# Fitting a nanobody to a helix and a strand

The site studied here, on a protein adenylyltransferase from Methanobrevibacter, posed a mixed chemical problem. Its helical and strand segments set hydrophobic side chains, which favor burial, beside charged groups and backbone amides, which need water or a polar partner.

The target, possibly one domain of the enzyme: MVFNIDDIKKRVIPIVIKYGINTFSLFGSYARGDANENSDLDFVMDKCDLKGLQYVSLVQDLEKEFNCHVDVISKGSSNKKIS

The starting binder, a 123-residue nanobody: QVQLQESGGGLVQAGGSLRLTCALSERISSDSVLGWFRQPPGKEREFVASLWWSNGRTHYTDSVKGRFTISRDNAENTLYLQMNSLKTEDTAVYYCAAAIVTYSPNFYIYIYWGQGTQVTVSS

Structure prediction before any mutation:
């Protein structure tokens, strides 16, 4: 299933608020506009204070909401050299 | 950057009512979603209610349905939580939060939090 970006926004907001995340945005093929039926939903957040179990719960809630594989990247991580 | 200021907390007897107010420091986009959260003593912060700024659509956690009403006053740039039929279980610090959407074609959601206001419900 290929999601409409406005629908992704509407469905993601309650989940993001629940976890107290400071910033959250769409990334990857959906953000580029070239998503297909096999595309993952990719998100990026700036807040890195989520503990490991909270991170897993966030991803599980997102995967349950969209019934597809979801990836969440922290932009503020120590993982440099992203271009 | 928008700042959120809660007020209206206090001590109230069970069965009573209280109205929380969240003043926003500036106008926000109609795409914004605002909400109330609470943190009971010794527990994690939990969702209470949310409101879509554009059309006033609301959502409530099950435990407050029929007792709490989230609303807004667009002219006063203010969010409210009317809490009726209060129970001791409603005792918590209540937080106002705003999810602000600022970028298109892909969205960026920025979440801003207030400092909290204490609500204590005595039996």
């Amino acid at each position: 299933m290929v999601f409409n970006i406005d629908d992704i926004k509407k469905r993601v907001i309650p989940i993001v608020i629940k976890y107290g995340i400071n910033t959250f945005s769409l990334f990857g093929s959906y953000a580029r506009g070239d998503a297909n039926e096999n595309s993952d939903l990719d998100f990026v957040m700036d807040k890195c204070d989520l503990k490991g179990l909270q991170y897993v719960s966030l991803v599980q809630d997102l995967e349950k909401e969209f019934n597809c594989h979801v990836d969440v990247i922290s932009k503020g991580s120590s993982n440099k050299k992203i271009s | 950057q928008v700042q959120l200021q809660e007020s209206g907390g206090g001590l109230v007897q069970a069965g009573g009512s209280l109205r929380l107010t969240c003043a926003l420091s500036e106008r926000i986009s109609s795409d914004s979603v605002l909400g109330w959260f609470r943190q009971p003593p010794g527990k994690e912060r939990e969702f209470v209610a949310s409101l879509w700024w554009s059309n006033g659509r609301t959502h409530y956690t099950d435990s407050v349905k029929g007792r709490f009403t989230i609303s807004r006053d667009n002219a006063e740039n203010t969010l409210y939580l009317q809490m009726n039929s209060l129970k001791t279980e409603d005792t918590a610090v209540y937080y106002c939060a705003a999810a602000i959407v600022t970028y298109s074609p892909n969205f960026y959601i920025y979440i801003y939090w207030g400092q909290g206001t204490q609500v204590t419900v005595s039996s």

All structures and binding outcomes below were predicted by computation, and none was measured. Numbering runs sequentially along each chain rather than by an antibody scheme. Each variant was made from, and compared with, the best design so far, called the working design.

## CDR3 and its neighboring loops

With N106F and F107W engineered into CDR3, the target was predicted to find the binder an essentially unchanged partner. The starting design had no reliable pose, whereas here F106 lay against target L26 and A31. W107 touched target I5, I8, K9, S25 and L26, hydrogen bonding to the I5 backbone and, through its own backbone, to S25. These plausible contacts brought no clear gain, and neither substitution was kept.

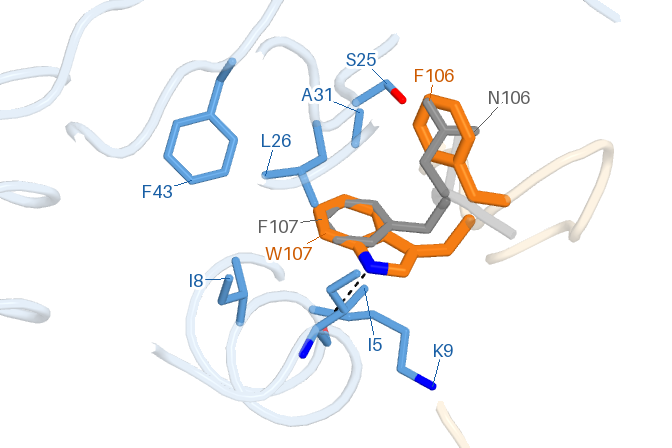
F107W and N106F near target I5, I8, L26 and A31, with old side chains gray, new ones orange and target residues blue. The close-ups each come from a single predicted structure, whose polar contacts are dashed; the text goes by what most predictions agree on, which may be fewer bonds.

N106D with I111Q, both in CDR3, versus the working design: weaker predicted binding. Neither design could be placed reliably, so contacts could not explain the cost of adding a charge and replacing a hydrophobic side chain.

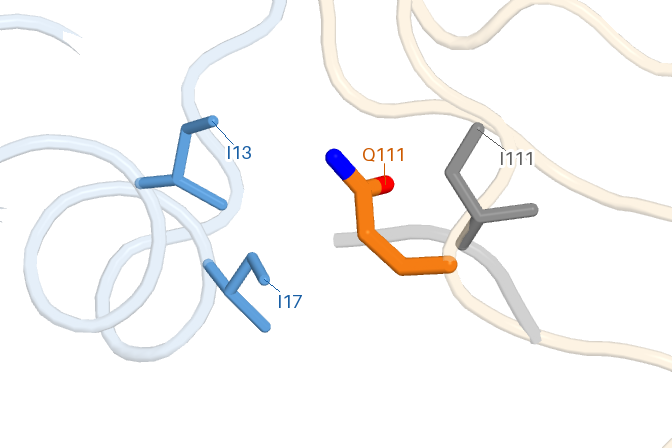
I111Q near target I13 and I17, with the old binder laid onto the new pose.

Consider D31Q in CDR1 with I109H in CDR3. The pair hurt predicted binding. It removed a negative charge and made an aliphatic position more polar, but the pose stayed uncertain and so did the cause. The starting design remained in use.

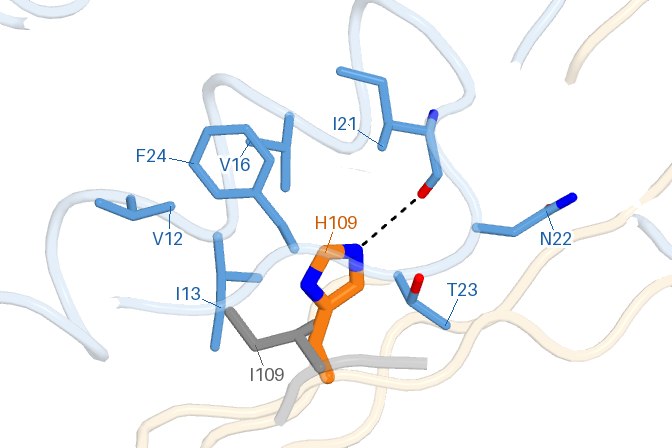
I109H near target V12, I13, V16 and F24.

The variant with W52R in CDR2 and N106S in CDR3 was a stronger predicted binder than the working design. A defined pose emerged, with R52 hydrogen bonding to the backbone of target K10 and S106 resting on target A31. Arginine's long reach and serine's small size may both have suited these spots, though neither was tested alone. Both were carried forward.

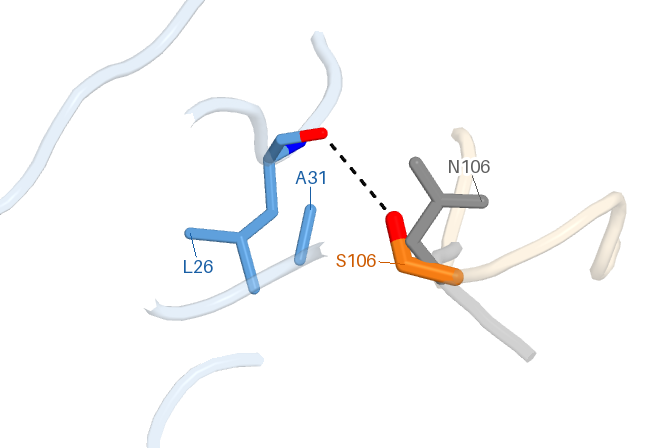
N106S beside target L26 and A31.

## Target I17 and the adjacent strand

The computed verdict on A99W in CDR3 was strongly detrimental. Alanine had sat against target I17, and with tryptophan the binder lost its defined pose. Since this substitution came alone, the likely lesson was that the space beside I17 could hold a methyl group but not an indole.

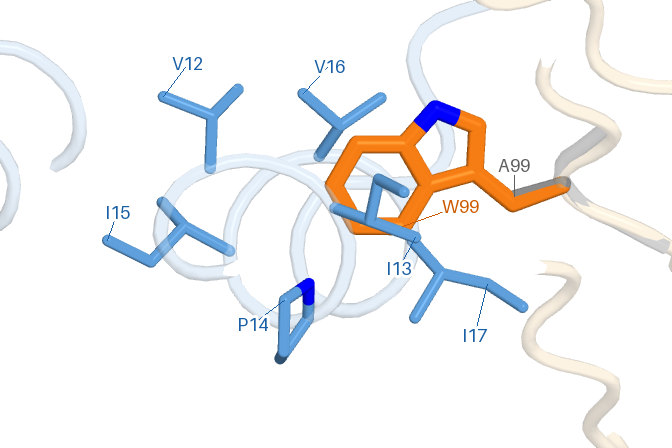
A99W near target I13, V16 and I17, with the variant laid onto the earlier design's pose.

With G35P in CDR1 and Y108F in CDR3, the target was expected to find the binder a looser partner. G35 had grazed target I17 and Y108 had covered target T23 and S25, but the variant had no dependable placement. Proline may have strained the binder's backbone, although the loss of the tyrosine hydroxyl could not be excluded as a cause.

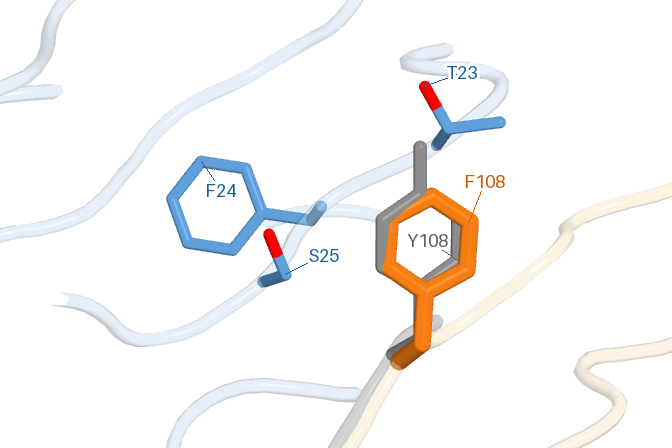
Y108F beside target T23, F24 and S25.

Y108G with I111Q in CDR3 versus the working design: much weaker in the prediction. Y108 had lain over target T23 and S25, while I111 had nestled among target V16, I17, G20, I21 and N22, pairing its backbone with that of N22. No reliable pose survived. Glycine may have loosened the loop, and glutamine probably suited the largely nonpolar hollow poorly, consistent with the earlier decline involving I111Q.

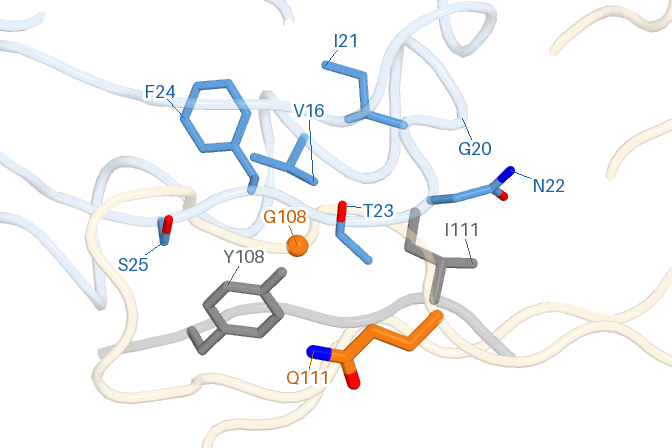
I111Q and Y108G near target V16, I21, T23 and S25, with the variant laid onto the earlier design's pose.

Take Y110E, alone in CDR3. It helped predicted binding and joined the working design. Tyrosine had leaned on target T23, whereas glutamate only brushed N22 and T23. Elsewhere, binder V33 gained contact with target P14, and binder R52 settled against target K10. Removing the ring may have let the binder sit closer to the helix, and a negative charge may have suited the lysine-rich site, though E110 formed no salt bridge.

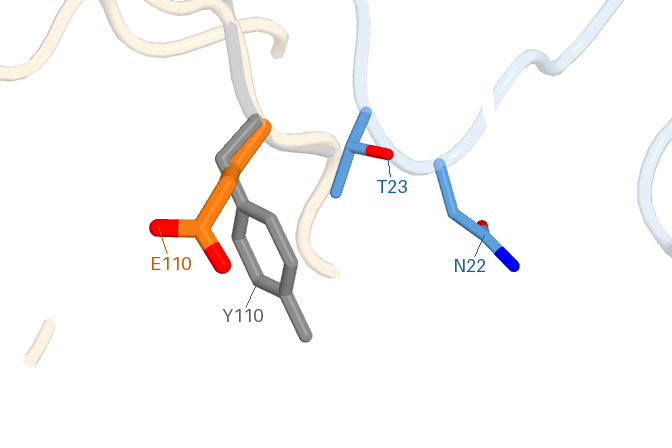
Y110E beside target N22 and T23.

The variant with F107L and I109M in CDR3 was a far weaker predicted binder than the working design. F107 had fitted among target I5, I8, K9, S25 and L26. I109 had met target I13, V16 and F24, with a backbone hydrogen bond to F24. The pose became uncertain although both replacements were hydrophobic, suggesting that shape mattered at one or both positions: leucine lacks the broad ring, and methionine is more flexible than isoleucine.

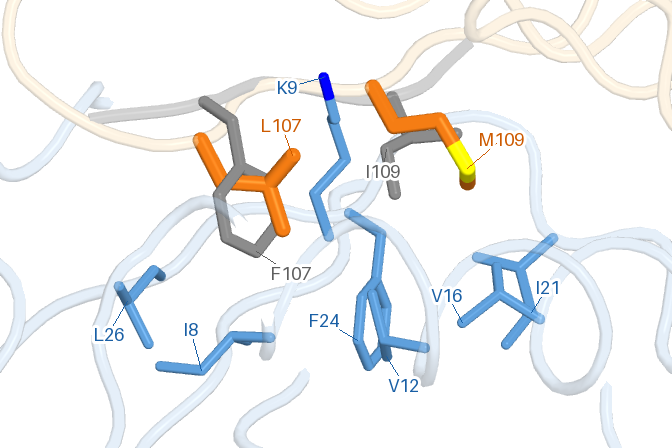
F107L and I109M among target I8, K9, V16, F24 and L26.

For V33A in CDR1 with Y108V in CDR3, the computed verdict was strongly beneficial, and both were kept. Position 33 retained target I17 but gave up I13 and P14, and position 108 retained target S25 but gave up T23. Binder S50 gained contact with target I17, while binder E44 and R52 stopped packing against target K51 and K10, respectively. These mostly lost contacts did not explain the gain. Valine's preference for extended backbone may have steadied the strand pairing, or alanine may have eased crowding at the helix.

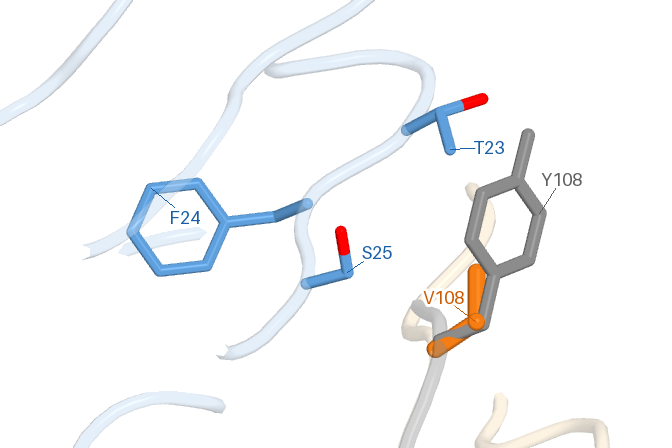
Y108V beside target T23, F24 and S25.

With S50P in CDR2 and I109Y in CDR3, the target was predicted to find the binder a much looser partner. P50 only skimmed target I17, where serine had made fuller contact. Y109 kept the backbone bond to target F24, touched K9, V12, I13 and F24, and hydrogen bonded to the K9 backbone, but left V16. Binder A33 gained target I13, and binder F107 gained target F43 and a backbone bond to L26 while losing I5. Binder R52 lost its bond to target K10, and binder I111 lost target I17. The larger ring may have shifted the whole interface, or proline may have distorted CDR2.

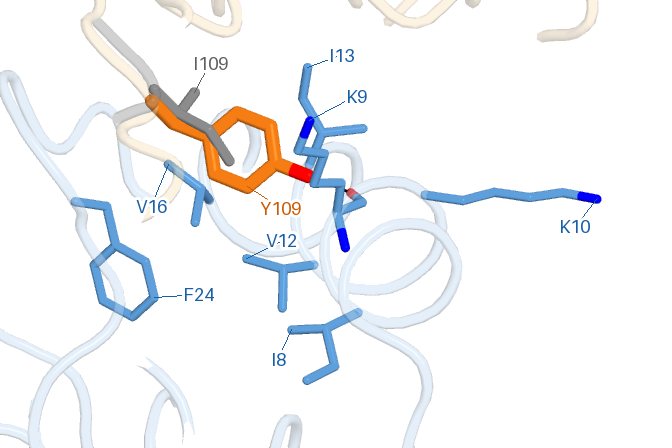
I109Y among target K9, V12, I13, V16 and F24.

## The helix face from target K9 to I17

S54G in CDR2 with V101A in CDR3 versus the working design: stronger predicted binding, so both were carried forward. Position 54 had no persistent target contact before or after, and position 101 touched target K9 either way. The contacts thus offered no explanation, though glycine might have relaxed the CDR2 turn.

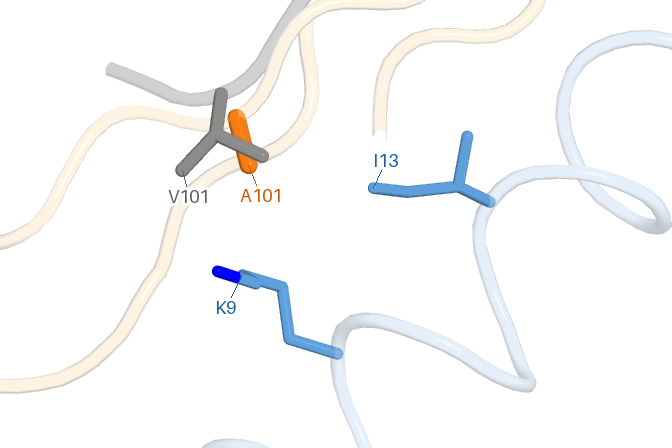
V101A near target K9 and I13.

Now consider A99K with Y103G, both in CDR3. Together they badly hurt predicted binding. K99 kept target I17, added V16 and hydrogen bonded to the I21 backbone, while G103 gave up tyrosine's packing and hydrogen bond with target K9. Binder I109 gained packing against target F24, but both it and binder I111 lost target V16, and binder W113 lost its bond to target N22. Lysine may have displaced its neighbors, echoing A99W, although losing the tyrosine could have mattered as much.

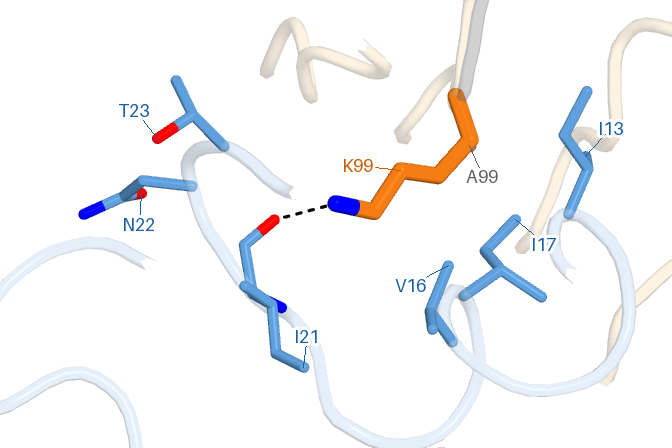
A99K near target V16, I17, I21 and N22.

The variant with L34F and G35F in CDR1 was a much weaker predicted binder than the working design. Both original residues had lightly touched target I17, and the variant could not be placed with confidence. The rings may have crowded the interface or the nanobody's own core, since light contact need not mean spare room.

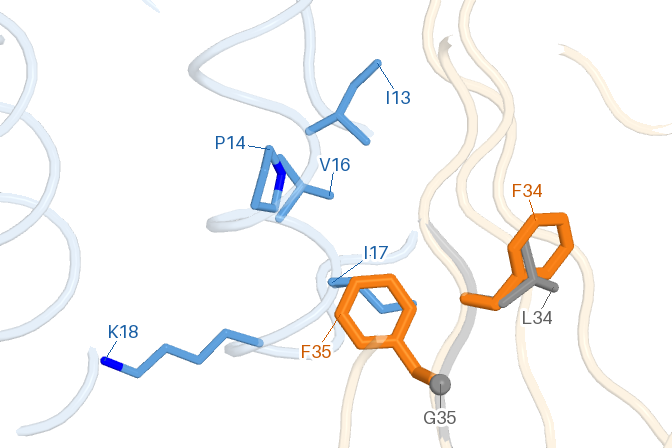
G35F and L34F near target I13, P14 and I17, with the variant laid onto the earlier design's pose.

The computed verdict on D31W in CDR1 with A98M in CDR3 was strongly detrimental. D31 had formed a salt bridge with target K9 and touched K10, despite lying near the like charge of target D6. W31 lay against target K9, K10 and I13 but could not pair charges. Position 98 still only grazed target I17, and binder W113 gained target G20. The added packing may not have repaid the lost salt bridge, or methionine may have crowded the base of CDR3.

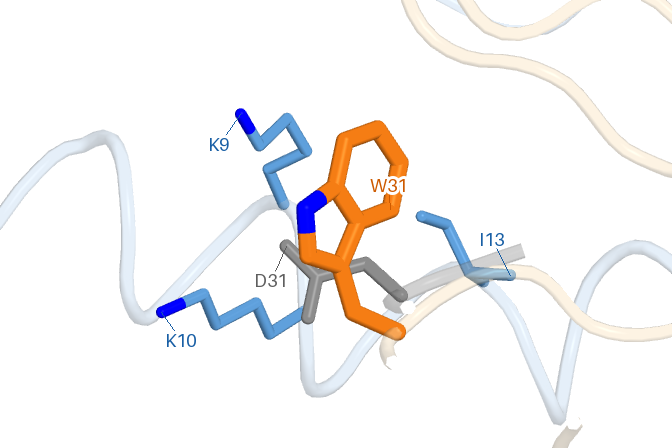
D31W beside target K9, K10 and I13.

With A101P and I111M in CDR3, the target was expected to find the binder about as good a partner as before. P101 kept target K9 and added I13, M111 preserved isoleucine's contacts and its backbone bond to target N22, and binder W113 gained target G20. Both nonpolar replacements seemed tolerated, at least together, but neither was kept.

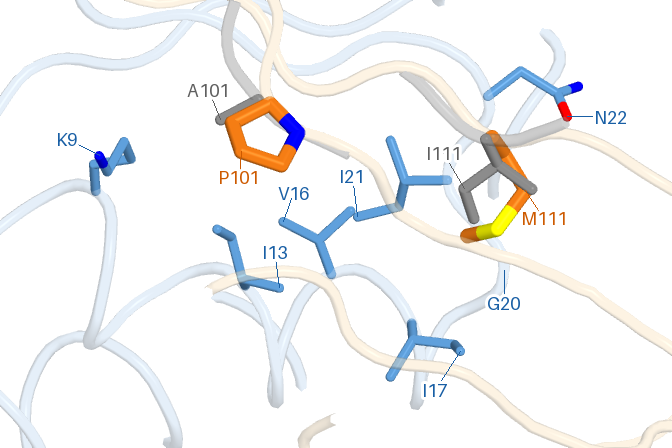
I111M and A101P near target K9, I13, V16, I17 and N22.

## The interface as a whole

The best design carried V33A, W52R, S54G, V101A, N106S, Y108V and Y110E. It had a confidently modelled interface and was predicted to bind far better than the start.

Its sequence: QVQLQESGGGLVQAGGSLRLTCALSERISSDSALGWFRQPPGKEREFVASLRWGNGRTHYTDSVKGRFTISRDNAENTLYLQMNSLKTEDTAVYYCAAAIATYSPSFVIEIYWGQGTQVTVSS

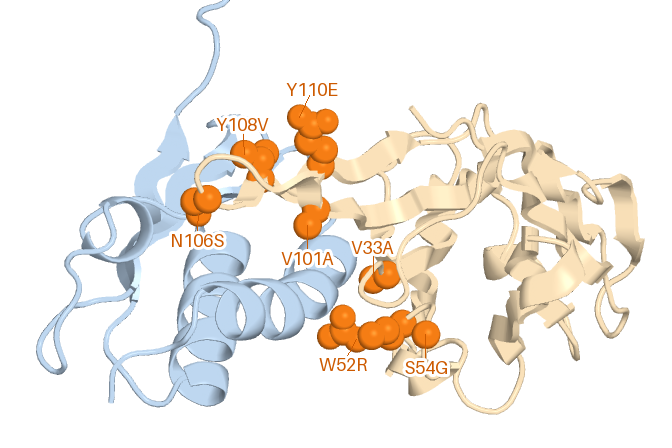
The final complex, with the target pale blue, the binder pale orange and side chains that differ from the start as orange spheres.

The predictions favored a CDR3 that paired its backbone with target F24 and N22 while presenting hydrophobic side chains: an aromatic ring at 107, isoleucine at 109, and isoleucine or perhaps methionine at 111. Between these, the best design had valine at 108 and glutamate at 110 in place of tyrosines.

Around target I17, they favored small binder residues at 33, 35, 50 and 99. Polar groups lined the rim, where binder D31 and Y103 engaged target K9 and binder R52 reached the target K10 backbone. The framework contributed too, with F37 on target I17 and G20, F47 on target K18, E44 paired with target K51, and W113 bonded to target N22.

They disfavored bulk at binder position 99. On the less direct evidence of paired substitutions, they also disfavored proline at 35 or 50, rings at 34 and 35, glutamine at 111, and replacing D31, Y103 or I109. Overall, the predictions favored a close fit of modest side chains around a few hydrophobic anchors, and extra contacts alone did not signal a better design.